Scientist: One leucine stands out at this site, sitting in a target loop where the binder's first and third helices both meet it. The target is a polyketide cyclase/dehydrase/lipid transport protein from Atopobiaceae, possibly one domain of it, and the binder is a 74-residue minibinder.

Target sequence: MRVQRAVAASPERVFALIERSVAADMEQAGRKPGPAGIRRGTAYTKSMRTKLGASRSVKVRVEAFDAPHLYEASFTSADGVNRVRYEVESAGGGALVSYEESFEAPTRLGSLNGRIMQRLYAHRAKRRMNALLDVMEAQLAAE

Starting binder: NSEEEKKRKKIIEKMHKAFKIYVKAPDGGDEPDEEADNKFLKEMYELLKKLSLEELKDLYRLFLFRASDFSIFN

A model of the two together, with the target as the first chain:
Amino acid sequence: MRVQRAVAASPERVFALIERSVAADMEQAGRKPGPAGIRRGTAYTKSMRTKLGASRSVKVRVEAFDAPHLYEASFTSADGVNRVRYEVESAGGGALVSYEESFEAPTRLGSLNGRIMQRLYAHRAKRRMNALLDVMEAQLAAE
Amino acid sequence: NSEEEKKRKKIIEKMHKAFKIYVKAPDGGDEPDEEADNKFLKEMYELLKKLSLEELKDLYRLFLFRASDFSIFN
Repeated sequence: MRVQRAVAASPERVFALIERSVAADMEQAGRKPGPAGIRRGTAYTKSMRTKLGASRSVKVRVEAFDAPHLYEASFTSADGVNRVRYEVESAGGGALVSYEESFEAPTRLGSLNGRIMQRLYAHRAKRRMNALLDVMEAQLAAE
Repeated sequence: NSEEEKKRKKIIEKMHKAFKIYVKAPDGGDEPDEEADNKFLKEMYELLKKLSLEELKDLYRLFLFRASDFSIFN
């Protein structure tokens, strides 16, 4: 699932926000970036709560961190891997931000329960992902 | 058999309740369409009835994980 947003901020300003936000997430999980900063291979473990109140330990790994254009991370648990990808390109004096989510299920998932999961995800995904971009854009405007 | 069917019915009801919470959660996005959400939830409930106990257990675990918010922005 992929959404896009044109913002009135340079790619460098957008990516600086992404970097600060990742650093804050690491610190909340009890980890500080090393002396080399955030880069491909940076990893930490955190507890994630769902909107249903359940908690789950996940390993976060930075899969790409190519300033100012690409951030990708994976979220691994016993139940599978979620991936997020931020692509940032120059556009009309500002930037075009693309945000993508994907999920890699365990291979033993049946076709019907896999279809149910995808339908549930898709029902809210675009609205939730656009709301994420709304928050990002608001934070850029407040700087 | 009877114990398995009891467990299966319990998971179906628990999962349907969880689907309702997920579908109706405020996300800061567009205004909810309650009629569409209710129709969707009824459709999902009918699909749940078609799953085996093992499929329901797998779906519930994966749904909890997929319901997470992966946003890095506050």

Colleague: That leucine is the target's L52. All the structures and binding effects here are a model's predictions, with no experiment behind them. Each design is compared with the reference, the best one so far.

Scientist: What does R66K do in the binder's third helix?

Colleague: It is predicted to weaken binding, so arginine stays. Both side chains rest against target F103, M117 and Y121, but lysine loses the hydrogen bond to target N82. Its more concentrated charge may suit these largely nonpolar surroundings less well.

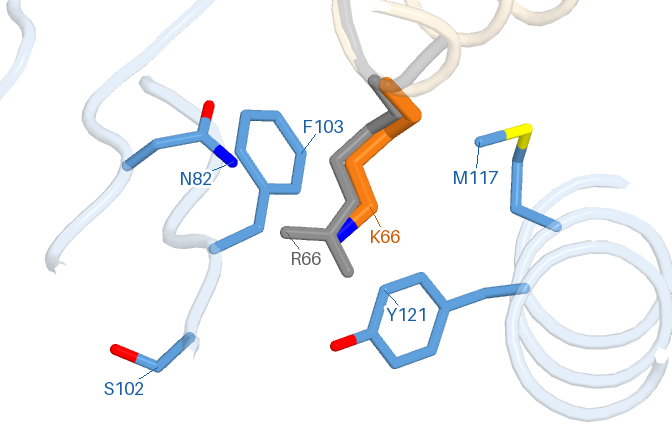
R66K near target N82, F103, M117 and Y121, with the old side chain gray, the new one orange and target residues blue. Only one of the repeated predictions is pictured each time, with dashes for its possible hydrogen bonds; the text goes by what most predictions agree on, which may be fewer bonds.

Scientist: And D30K, in the loop after the first helix?

Colleague: Predicted affinity rises, and this design becomes the reference. Aspartate only grazes target R127, and lysine has no lasting target contact, so the contacts don't explain the gain.

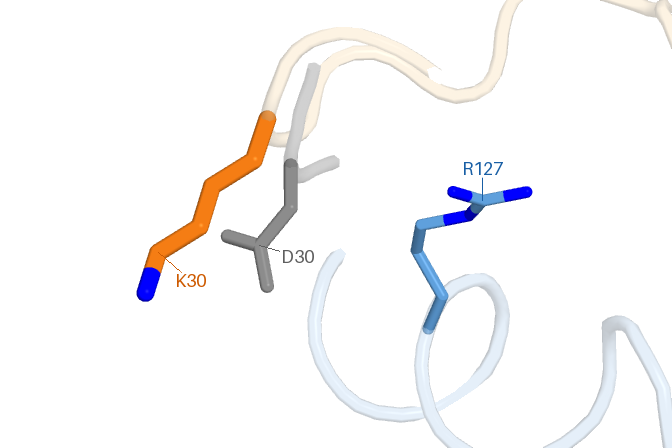
D30K with target R127.

Scientist: What about S68M, in the binder's tail?

Colleague: It is predicted to be tolerated, without a gain, and isn't kept. Serine skims target M48, R49 and T50, whereas methionine settles against M48, T50 and R56. More contact need not improve a design.

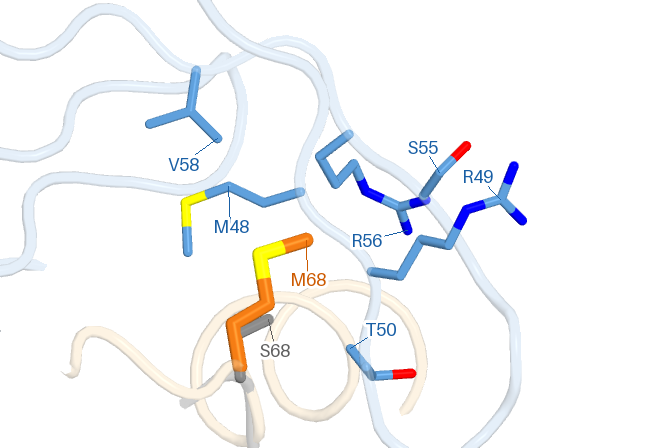
S68M beside target M48, R49, T50 and R56.

Scientist: How does E55F fare in the third helix?

Colleague: It is a poorer predicted binder and is dropped. Either side chain only brushes target N113, while binder F19 and M44 lose touch with target I116. The ring may cost a well-solvated charge without finding a nonpolar partner.

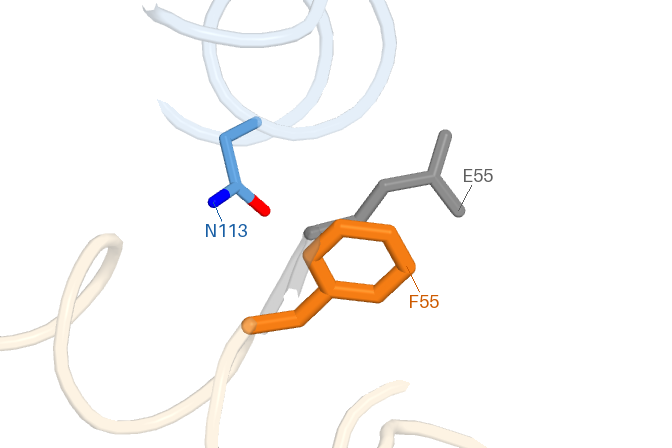
E55F with target N113.

Scientist: Back at position 66, what does R66M do?

Colleague: The modelled interaction gets stronger, making this the reference. Methionine keeps the contacts with target F103, M117 and Y121, and the arginine it replaces no longer shows its bond to target N82. Taken with lysine's result, this suggests that the patch favors a long, uncharged side chain.

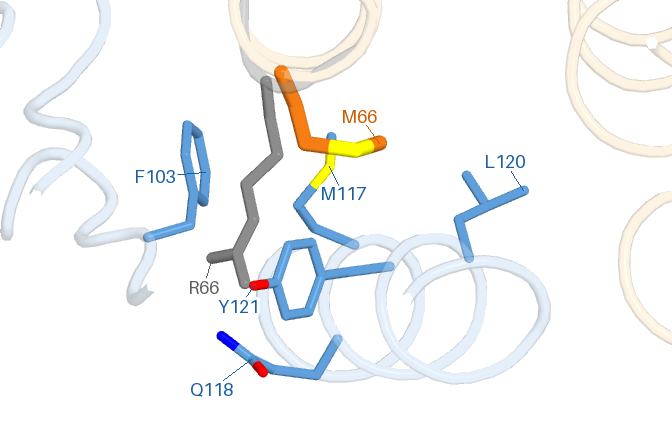
R66M among target F103, M117, L120 and Y121.

Scientist: And K20E, in the first helix?

Colleague: Predicted affinity holds level, and lysine stays. Neither residue steadily contacts the target, which may be why reversing the charge matters little.

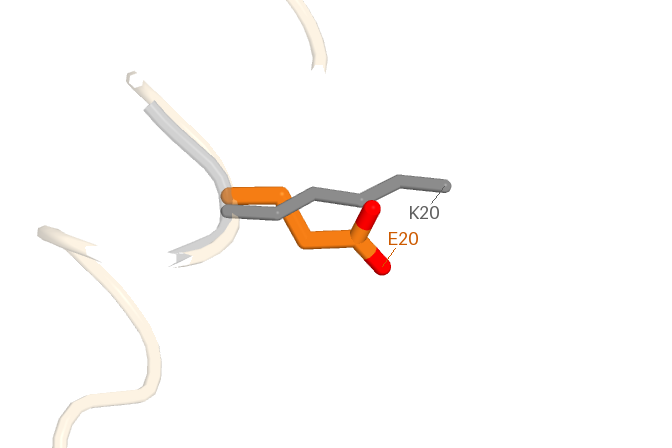
K20E, with no target residue near enough to draw.

Scientist: What happens with F19Y in the first helix and F65M in the third?

Colleague: Predicted affinity falls sharply, and neither is kept. At 19, tyrosine retains target L120 but loses I116. At 65, methionine retains target R56, D79, G80 and F103 and adds a backbone hydrogen bond to R56, but loses V58, S77 and V81. A flat ring may cover that surface better, though either change could be responsible.

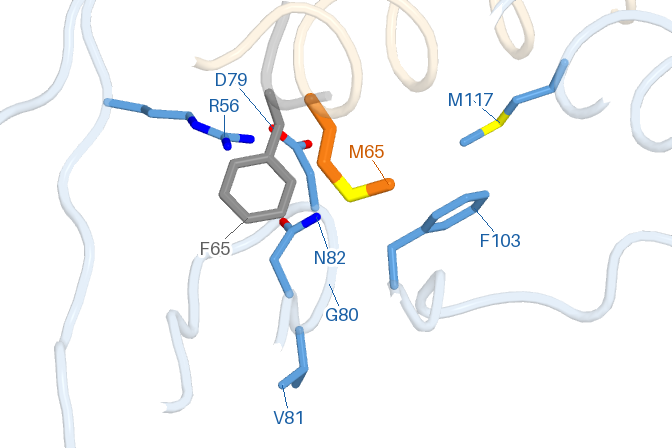
F65M near target R56, D79, G80 and F103.

Scientist: How about D37H in the second helix, with F70Y in the tail?

Colleague: The modelled interaction gets weaker, so both are discarded. Aspartate hydrogen-bonds to target H123 and forms a salt bridge with R127, while histidine merely grazes H123. Tyrosine keeps phenylalanine's contacts with target M48, F75 and N82. Binder V23 and A25 also lose backbone bonds to target R124, and the blame can't be assigned to one change.

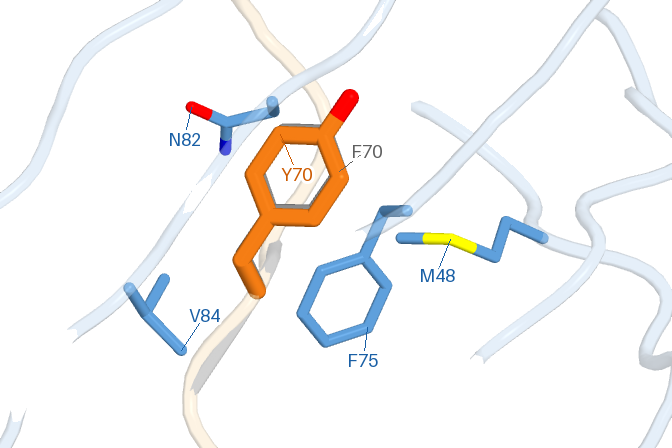
F70Y beside target M48, F75 and N82.

Scientist: What does Y22F do in the first helix?

Colleague: Predicted binding is about the same, and tyrosine remains. Phenylalanine still lies against target R124 and keeps the backbone bond to it, though contact with target L120 goes. The hydroxyl appears dispensable.

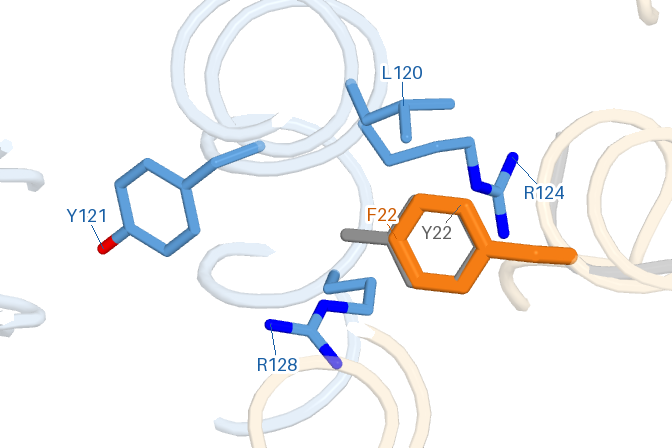
Y22F near target L120 and R124.

Scientist: And F40Q, in the second helix?

Colleague: That is predicted to be very damaging, and it is rejected. Phenylalanine lies across target R119, L120 and H123. Glutamine instead hydrogen-bonds to H123 and the backbone of R119, while binder D37 loses its salt bridge to target R127. The new bonds probably can't repay the lost nonpolar packing, since polar groups must give up water to form them.

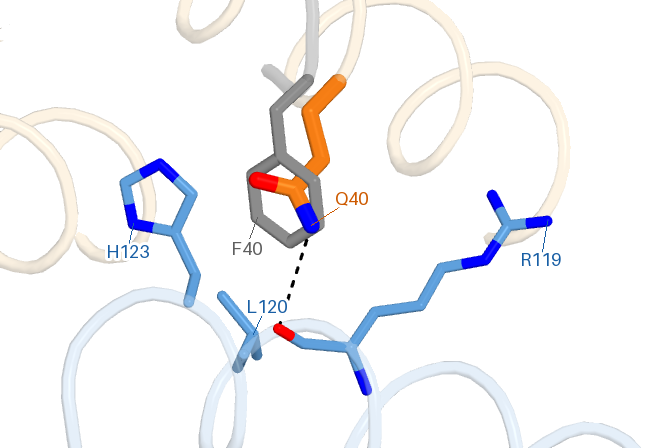
F40Q with target R119, L120 and H123.

Scientist: What about L47F in the second helix, together with E55A?

Colleague: This is a far poorer predicted binder, so the reference stands. Phenylalanine touches target I116 as leucine does, but binder L51 loses target L112 and I116, perhaps through crowding. Alanine lacks the backbone bond that E55 now makes to target N113. Either change, or both, could account for the drop.

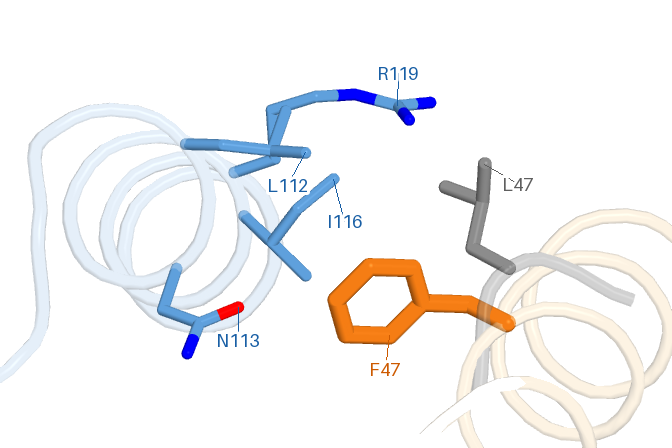
L47F near target L112, N113, I116 and R119.

Scientist: And K42E with M44Q, both in the second helix?

Colleague: The pair is predicted to be tolerated, with no advantage, and isn't adopted. Position 42 has no stable target contact either way. At 44, glutamine keeps target R119 and loses I116, a contact that seems expendable here.

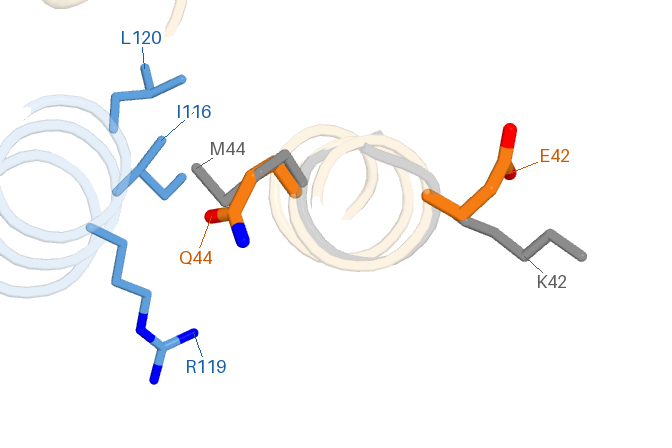
M44Q and K42E, with target I116, R119 and L120.

Scientist: What comes of L62Q in the third helix, combined with S68M?

Colleague: Together they are predicted to strengthen binding, and both enter the reference. At 62, glutamine keeps target A105, P106 and M117, gives up F103 and L109, and gains D79 and a hydrogen bond to T107. At 68, methionine reaches beyond target M48 to R49, T50 and R56. Since S68M alone makes little difference, glutamine may be helping at this partly polar edge, but that comparison uses an earlier reference and the changes could cooperate.

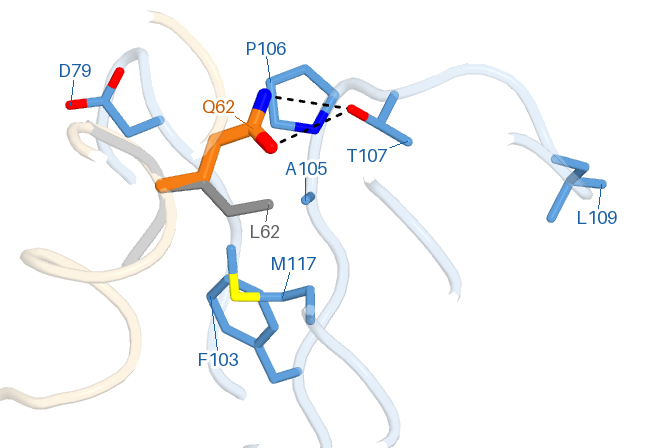
L62Q among target D79, A105, P106, T107 and M117.

Scientist: How does V23D in the first helix fare with F70T?

Colleague: The modelled interaction gets much weaker, and both are dropped. Aspartate hydrogen-bonds to target H123, which valine simply leans on, and keeps the backbone bond to target R124. Threonine retains target F75 but loses M48 and N82. A gap left by the ring is a plausible cause, though neither change is isolated.

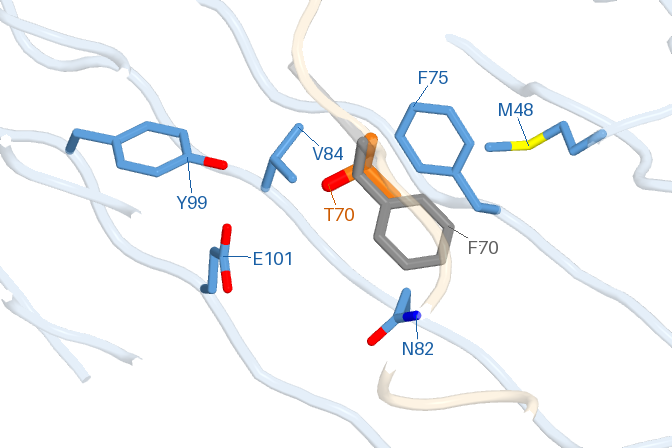
F70T near target M48, F75 and N82.

Scientist: And K24Y in the first helix, with D37N?

Colleague: This is a better predicted binder and becomes the reference. Position 24 has no persistent target contact before or after, and asparagine preserves the hydrogen bond to target H123. Nearby, binder D27 gains a salt bridge to target R127, binder V23 shifts its backbone bond from target R124 to R127, and binder A25 loses its bond to R124. That rearrangement may help, but neither change can take sole credit.

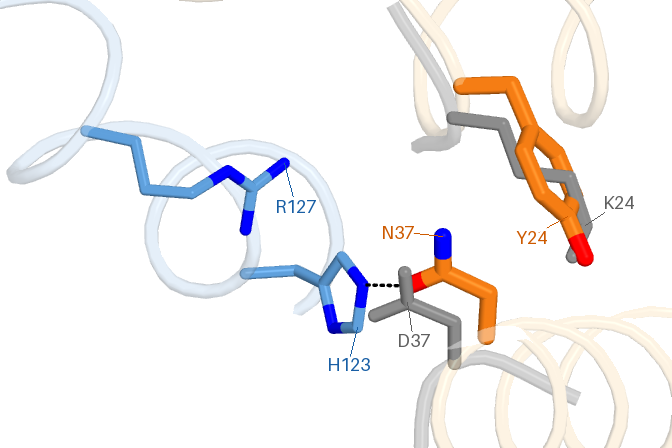
D37N and K24Y, with target H123 and R127.

Scientist: What does A18S do in the first helix?

Colleague: Predicted affinity hardly moves, so alanine stays. Both small side chains sit against target L52, which apparently leaves room for a hydroxyl.

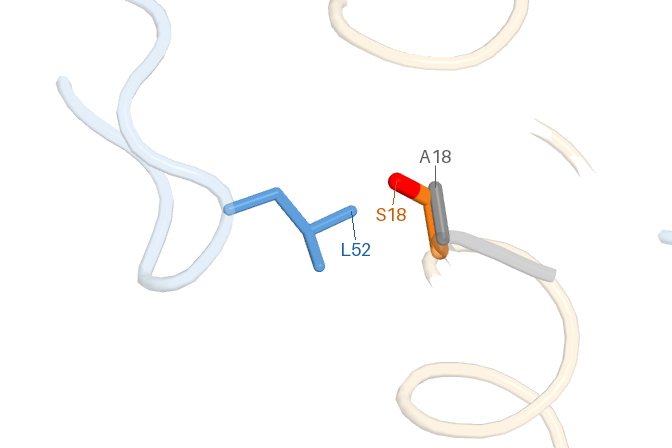
A18S beside target L52.

Scientist: What about P32T, in the loop before the second helix?

Colleague: The modelled interaction is much the same, and proline is retained. Proline has no regular target partner and threonine only skims target R127, suggesting a peripheral position.

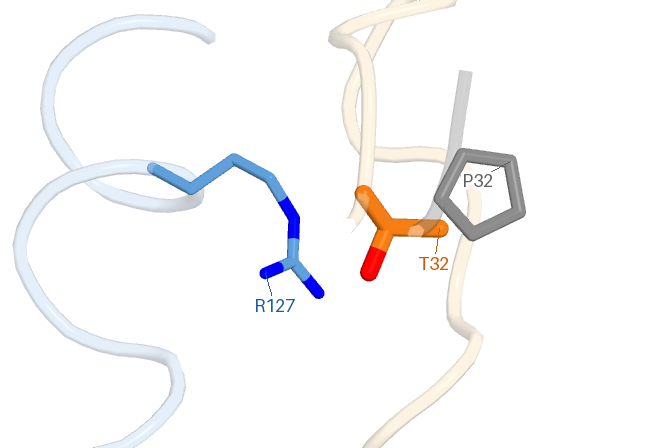
P32T with target R127.

Scientist: And A36K, in the second helix?

Colleague: It is predicted to be neutral and isn't carried forward. Lysine reaches target H123, which alanine doesn't, while binder M68 loses target S55. The added contact seems to offer little.

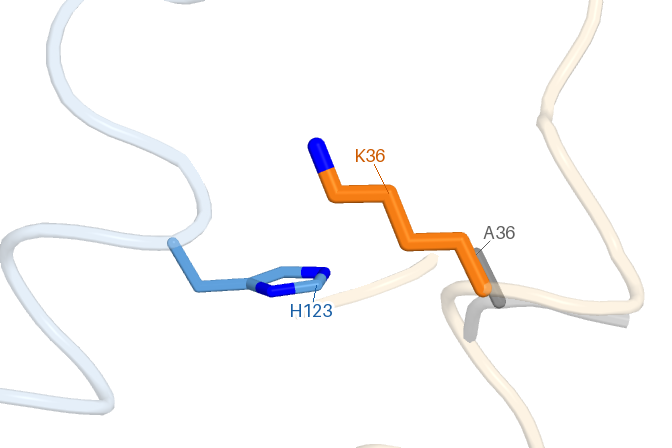
A36K beside target H123.

Scientist: Which design is best overall?

Colleague: The one carrying K24Y, D30K, D37N, L62Q, R66M and S68M. It is a far better predicted binder than the start, and its interface is modelled with confidence.

Its sequence: NSEEEKKRKKIIEKMHKAFKIYVYAPDGGKEPDEEANNKFLKEMYELLKKLSLEELKDLYRQFLFMAMDFSIFN

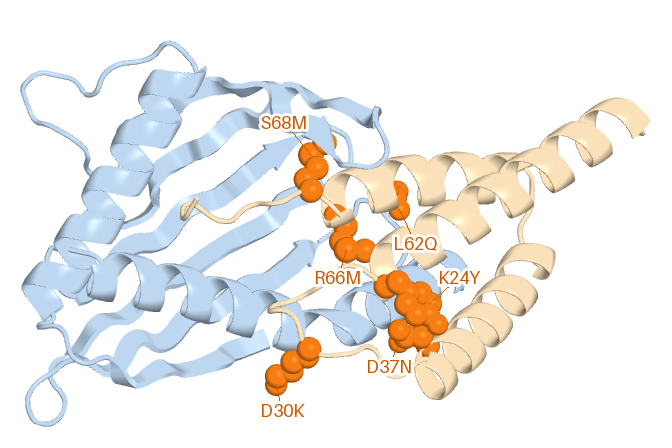
The whole final complex, with the target pale blue, the binder pale orange and side chains that differ from the start as orange spheres.

Scientist: So what does this target want from a binder?

Colleague: The predictions favor nonpolar coverage of the target helix running through I116, M117 and L120. The clearest cases are an aromatic ring at binder 40, across target R119, L120 and H123, and methionine at binder 66, against target F103, M117 and Y121. They also favor keeping binder F19, L47, F65 and F70, although that evidence comes from paired changes. Binder I21, F63 and L64 meet target L52, and binder I72 and F73 rest against target I18 and Y86, but none of these is varied.

Around that core, the favored design has binder Q62 by the target loops at D79 and P106, paired with binder M68 against target M48 and R56. Binder N37 hydrogen-bonds to target H123, and the binder's acidic D27 and E43 pair with target arginines. Lysine at binder 30 is favored too, for no evident reason in the contacts.

The predictions argue against glutamine at binder 40, lysine at 66 and phenylalanine at 55, and, less certainly, against enlarging 47 or removing the rings at 65 and 70. Above all, they favor preserving nonpolar packing in the core, even when a replacement offers new hydrogen bonds.